An aspartate set in a loop, its negative charge next to a patch of leucine and isoleucine side chains, marked the binding site on ubiquitin-related modifier 1 homolog from Meloidogyne. Every structure and outcome described here was computed, and none was measured.

Target sequence: MGTNKQILLEFSGGLEVIFDGKKECKIELSTTKLTIKGLLEWMEQNMLKNNERKDMLIQRNTVRPGVLVLVNQTDWEIIGGMNADLNDGDTVTFISTLHGG

Starting minibinder, 92 residues: SFGLSVEELLKLAFLVKMARRLAENENAELAIEGFERIASKEKFRKQAEYVKPRLARILELRAKGDEAYLDISEELRRLYERLREEAREKMQ

The predicted pose of the binder on its target:
Amino acid sequence: MGTNKQILLEFSGGLEVIFDGKKECKIELSTTKLTIKGLLEWMEQNMLKNNERKDMLIQRNTVRPGVLVLVNQTDWEIIGGMNADLNDGDTVTFISTLHGG
Amino acid sequence: SFGLSVEELLKLAFLVKMARRLAENENAELAIEGFERIASKEKFRKQAEYVKPRLARILELRAKGDEAYLDISEELRRLYERLREEAREKMQ
């Protein structure tokens, strides 16, 4: 079934600067299965394609070291990291904890 | 056993993890904003009541050059690992 997934993205810790100062953004992906890996690939191509500072979030096909990722109320590391499944209506929060480094 | 639901364990574990990362980062000013944004949400209220005073104490001690903050940070590290482990067991 060609089901769209709506994801709420949240940005904190200075990551807002690569998203035009936005602290949150709703996105919609046309897919039946979505992981954090798939989300990051989508964000890189659709939100950060021409962004000079995209490495503030994404490095080497994953999140920059020091960026925390929360899926709803759960640390992504506990539910599979890059392989964590995302469902329609999920909130994914990216929080940078490293500044100047 | 903490006597907490899976949801409570996961929320507490995450805030504890954030607090430790902030304690380890000397340039934490923007990251403190990120912590406060999550900690101010009603669904994190109970967890924030536990974690915020400890983070504040760590930052206060560190600003004074008082290494006692390392003991609090280590306590939070051990707590995180226990919370994470119990949450994973309950999710299985």

That aspartate, target D75, lay near the strand residues L68, L70 and I95 and a helix bearing E77 and I78. Helix 1 of the binder ran across this surface, with further contacts from helices 2 and 4. The starting minibinder served as the first working design, the reference against which each variant was compared.

## Trial 1: F14D

F14D was predicted to weaken binding and was not kept. In binder helix 1, F14 had rested against target L68, L70, D75 and I95, whereas the variant could not be placed reliably. A carboxylate probably suited neither the hydrophobic patch nor the like charge of D75.

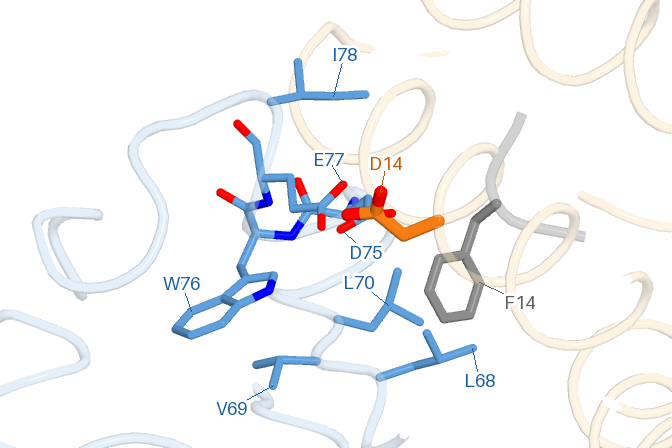
F14D laid onto the earlier pose, with the old side chain gray, the new one orange and target residues, including L68, L70 and D75, blue. These views use one predicted model apiece and draw its polar contacts as dashes; some don't hold up in repeat predictions, and the text doesn't count them.

## Trial 2: F44T

F44T gave a poorer predicted binder and was discarded. The ring of F44, in a binder loop, had leaned on target Q73. Threonine may have been too short to cover that side chain, although the variant's binding geometry was too uncertain to show this.

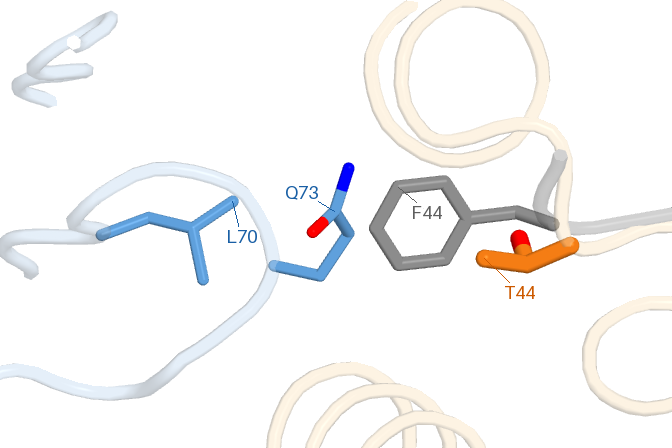
F44T laid onto the earlier pose, with target L70 and Q73.

## Trial 3: N27T

N27T, in another binder loop, was predicted to weaken binding. N27 had only grazed target H99, and the variant had no dependable pose, so the contacts did not explain the loss. Asparagine was retained.

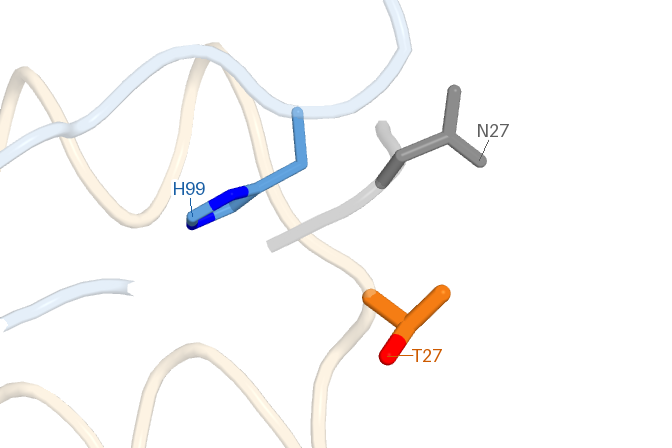
N27T overlaid on the earlier pose, beside target H99.

## Trial 4: A31Q

The A31Q variant was a poorer predicted binder and was dropped. The methyl group of A31, in binder helix 2, had sat against target T97. No convincing complex emerged with glutamine, whose longer, polar side chain may have crowded this close approach.

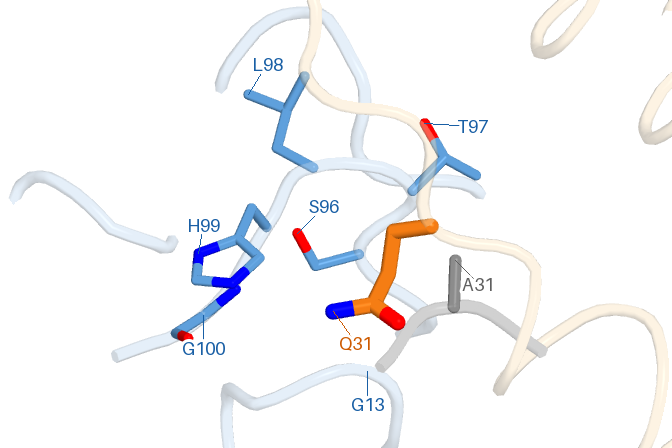
A31Q with target G13 and the stretch from S96 to G100.

## Trial 5: N27S

N27S was predicted to weaken binding greatly and was rejected. As with threonine, the docking became uncertain, and the original faint contact with target H99 offered little explanation. Asparagine may have supported a binder loop conformation that neither hydroxyl-bearing residue maintained.

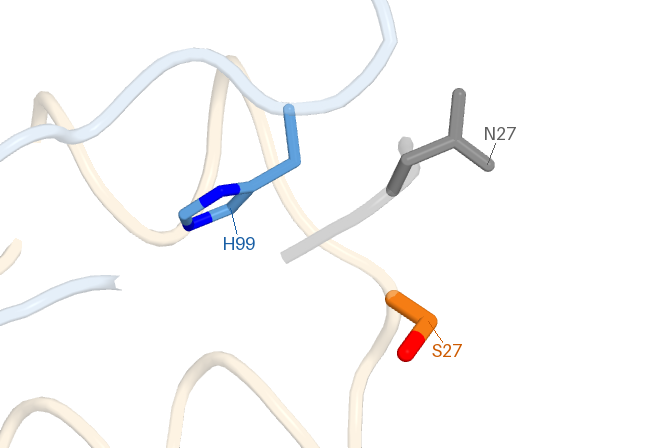
N27S laid onto the earlier pose, with target H99.

## Trial 6: K17H

K17H produced a much poorer predicted binder and was not adopted. From binder helix 1, K17 had lain along target L68 and D75 and formed salt bridges with D75 and E77. The variant had no reliable placement. Histidine, shorter and mostly uncharged at neutral pH, probably could not supply the same charge pairing.

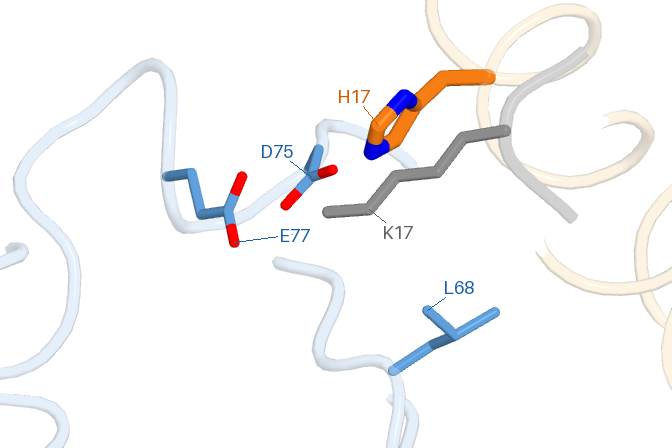
K17H with target L68, D75 and E77.

## Trial 7: K17Y

K17Y was predicted to weaken binding sharply, and lysine stayed. The model gave no trustworthy arrangement to replace the salt bridges to target D75 and E77. Tyrosine offered length and a hydrogen-bonding group, so the result suggested that positive charge on a flexible chain mattered here.

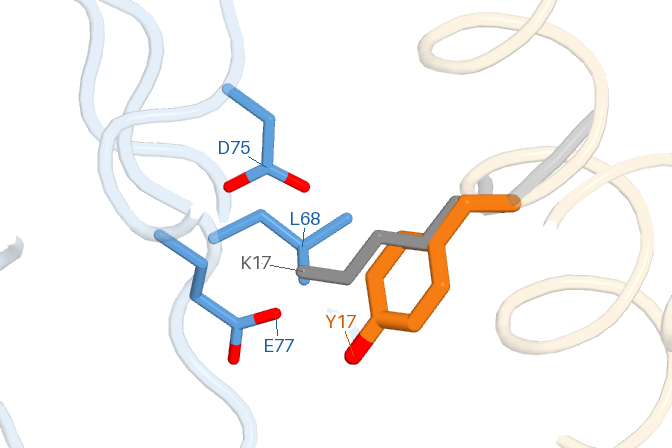
K17Y overlaid on the earlier pose, with target L68, D75 and E77.

## Trial 8: R37P

R37P made a far poorer predicted binder and was set aside. In binder helix 2, R37 had hydrogen-bonded to the backbone of target F11 and touched target K23; the variant's pose was unresolved. Proline lacks both the long side chain and a backbone NH, and may have distorted the helix.

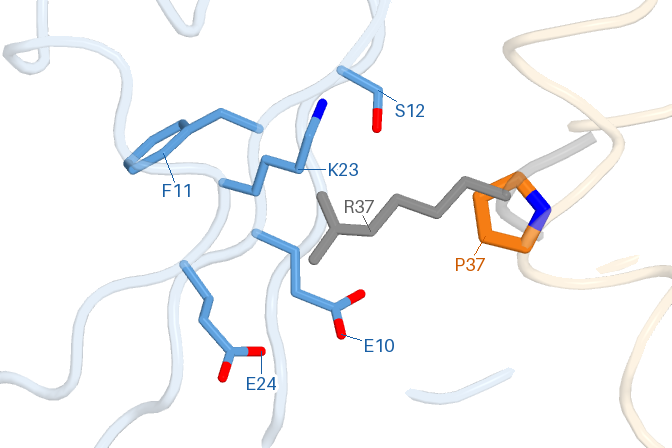
R37P laid onto the earlier pose, with target residues including F11 and K23.

## Trial 9: R84A

R84A was predicted to strengthen binding greatly and entered the working design. In binder helix 4, alanine kept the contact that arginine had made with target I78, but the pose shifted. Binder E26 reached target L98 and hydrogen-bonded to the backbone of H99, while binder Y80 met target E77. Binder K11 left target Q73, and binder M18 and I38 left target I95. A small nonpolar side chain probably let the helix settle more comfortably against the target's isoleucine.

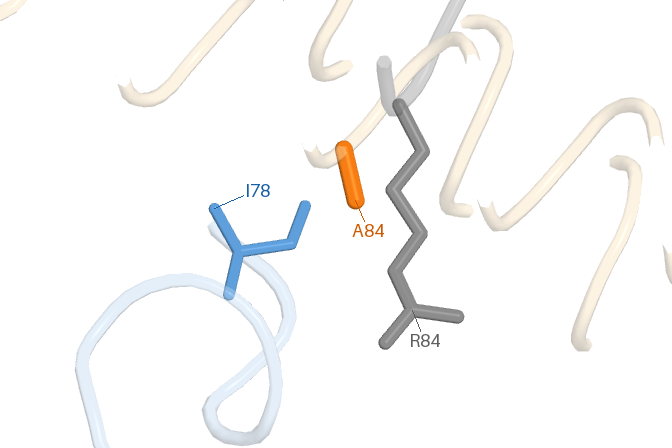
R84A beside target I78.

## Trial 10: Y80H

Y80H gave a much poorer predicted binder than the new working design and was rejected. Y80, in binder helix 4, had hydrogen-bonded to target D75 and rested against E77. Histidine held no stable target contact, presumably for lack of reach, and renewed packing of binder I38 against target I95 did not compensate.

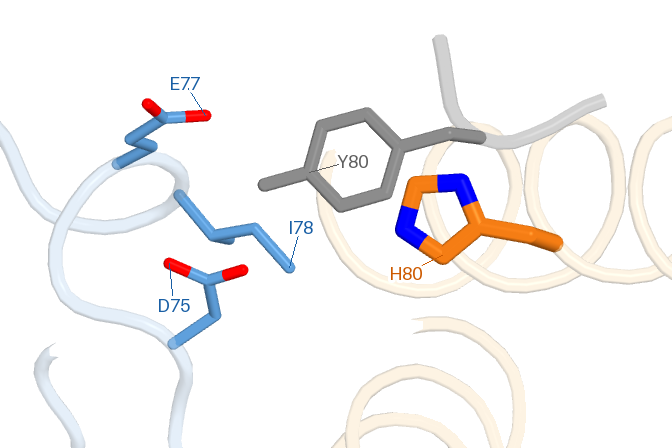
Y80H with target D75, E77 and I78.

## Trial 11: K43Q

K43Q left predicted binding essentially unchanged and was not carried forward. The hydrogen bond from this binder loop position to target Q73 faded to a marginal contact, and binder E26 lost contacts with target L98 and H99. These interactions appeared to contribute little.

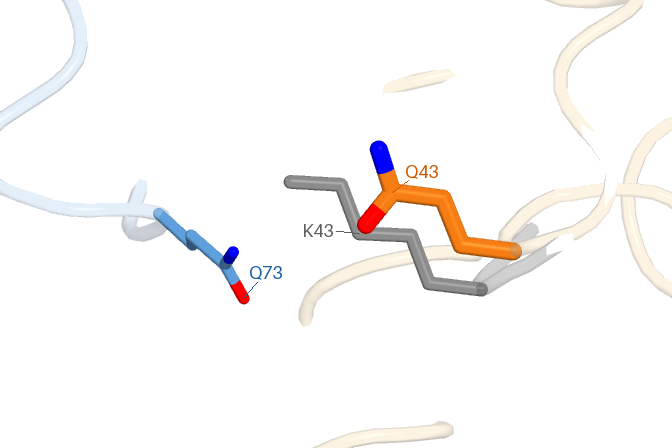
K43Q beside target Q73.

## Trial 12: K17H with A84 in place

K17H was again predicted to weaken binding greatly and was discarded. This time histidine hydrogen-bonded to target D75, but the salt bridges to D75 and E77 and the packing against L68 were gone. Binder E26 also left target L98 and H99, while binder F14, R37 and I38 gained contacts with target D75, S12 and I95, respectively. A neutral hydrogen bond seemed a poor substitute for lysine's charge.

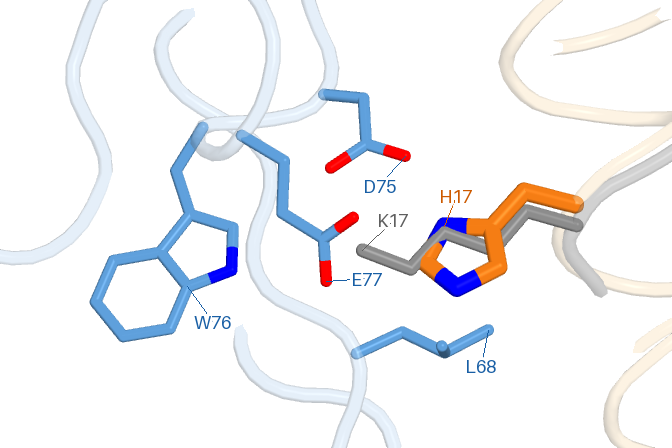
K17H with target L68, D75, W76 and E77.

## Trial 13: F14T

F14T yielded a far better predicted binder and joined R84A in the working design. Where phenylalanine had covered target L68 and L70, threonine fitted against L70, T74 and D75 and hydrogen-bonded to the D75 backbone. Binder I38 gained contact with target L70, and binder K41 and F44 with target Q73, although binder E26 lost its hold on target L98 and H99.

Threonine probably suited this boundary between nonpolar side chains and exposed backbone because it offered both a methyl and a hydroxyl. It also lacked the negative charge of the aspartate tried earlier in the starting design.

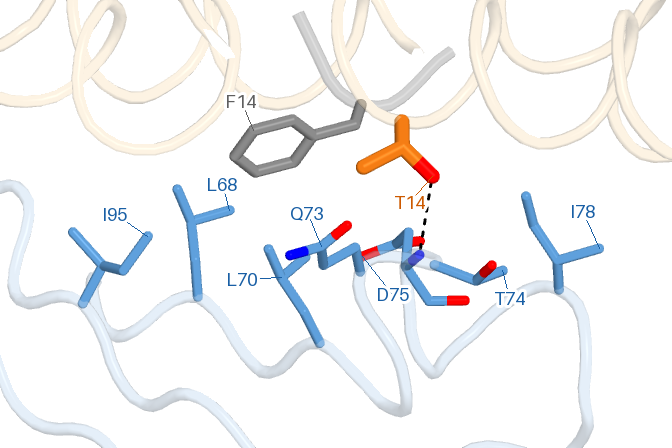
F14T among target residues including L68, L70, T74 and D75.

## Trial 14: F44Y

F44Y was predicted to weaken binding, so phenylalanine remained. In this binder loop, packing against target Q73 gave way to hydrogen bonds with its side chain and backbone. The contacts alone did not explain the decline, though the new bonds may not have repaid the cost of stripping water from the hydroxyl.

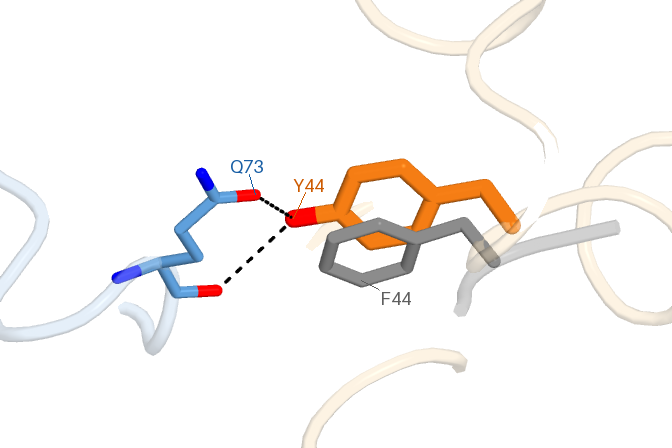
F44Y beside target Q73.

## Trial 15: L22S

L22S was predicted to strengthen binding and was added to the working design. L22, in binder helix 1, had pressed against target T97, which serine only brushed. Instead, binder N27 hydrogen-bonded to the T97 backbone and binder L30 settled against that residue. Binder T14, I38 and K41 lost contacts with target T74, L70 and Q73, respectively. Removing leucine's bulk may have let the neighboring binder residues engage the target loop more closely.

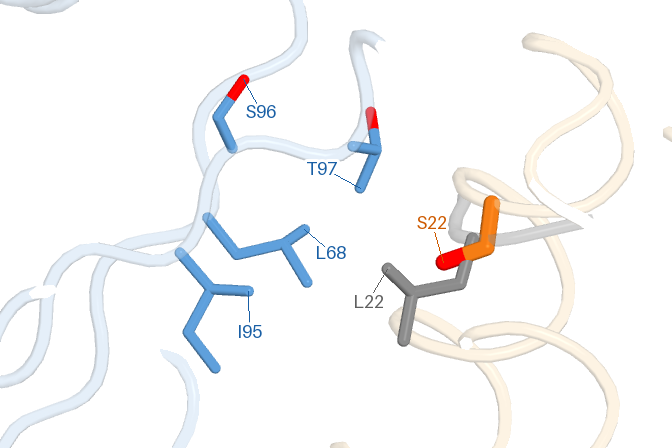
L22S with target L68, I95, S96 and T97.

## Trial 16: R37V

The R37V variant was a poorer predicted binder and was dropped. Binder R37 had by now only skimmed target Q73, whereas valine sat against target I95 in a shifted pose. Binder I38 and F44 regained target L70 and Q73, but binder N25, N27 and L30 all lost their interactions with target T97. The new hydrophobic contact on helix 2 apparently came at the expense of a more useful grip on that loop.

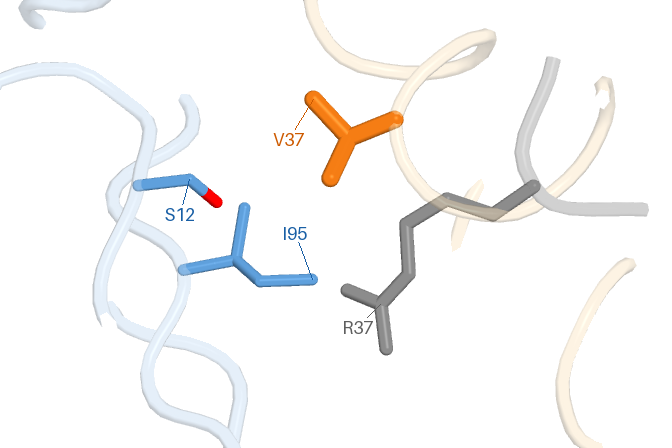
R37V with target S12 and I95, the old binder laid onto the new pose.

## Trial 17: E26Q

E26Q made no appreciable difference to predicted binding, and the working design stood. Glutamate and glutamine alike made only glancing contact with target H99, suggesting that charge at this binder loop position mattered little.

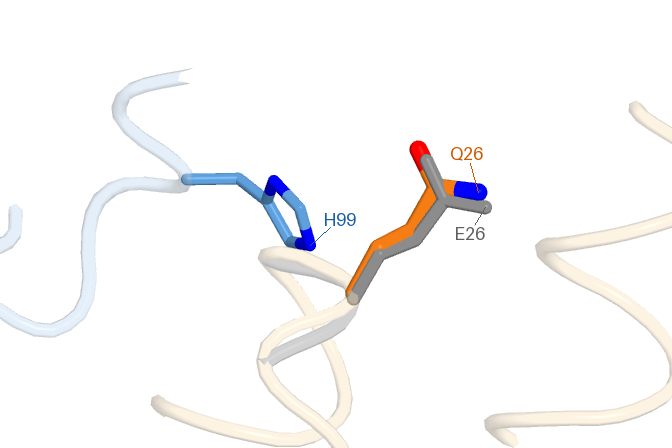
E26Q beside target H99.

## Trial 18: L10K

L10K gave a comparable predicted binder and was not kept. In binder helix 1, leucine had touched target T74 and I78. Lysine retained only T74, while binder R88 gained a hydrogen bond to the backbone of target E77. The loss and gain may have offset each other.

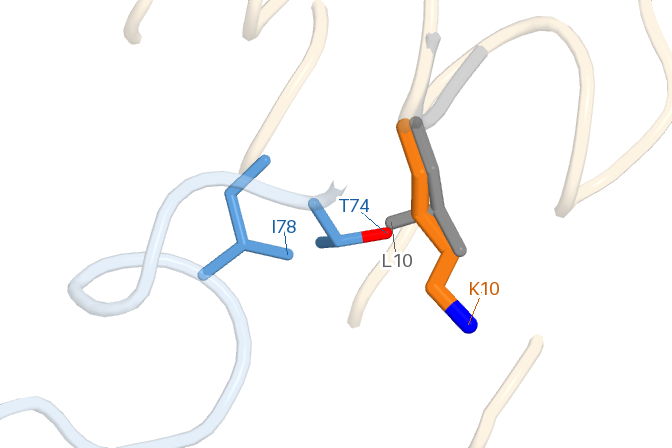
L10K with target T74 and I78.

## Final design and target preferences

The best design combined F14T, L22S and R84A. It was a far better predicted binder than the start, and its interface was modelled with confidence.

Final sequence: SFGLSVEELLKLATLVKMARRSAENENAELAIEGFERIASKEKFRKQAEYVKPRLARILELRAKGDEAYLDISEELRRLYERLAEEAREKMQ

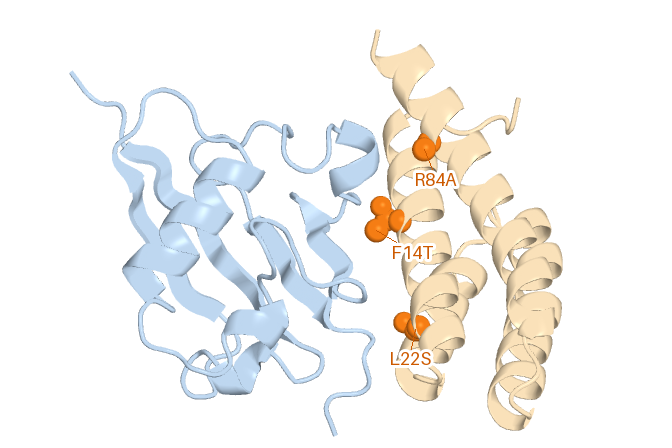
The final complex, with the target pale blue, the binder pale orange and the side chains changed by F14T, L22S and R84A as orange spheres.

The predictions favored a binder that surrounded target D75 with complementary groups: a flexible, positive lysine at position 17 for a salt bridge, a tyrosine at 80 long enough to hydrogen-bond, and a small, neutral threonine at 14 that reached the backbone while touching target L70. Packing flanked this center, with binder M18 and R21 against target L68, and binder L10, A84 and R88 against target I78. Binder N25, N27 and L30 held the target loop at T97. Small side chains were preferred at binder positions 22, 31 and 84, while the mutations tried at 10, 26 and 43 were tolerated.

The predictions disfavored an acidic residue at binder position 14, aromatic replacements for K17, histidine at 80 and glutamine at 31. They also favored keeping binder N27 over serine or threonine, R37 over proline or valine, and F44 over threonine or tyrosine. Added contacts elsewhere did not improve predicted binding when the charge pairing with target D75 or the hold on target T97 was given up.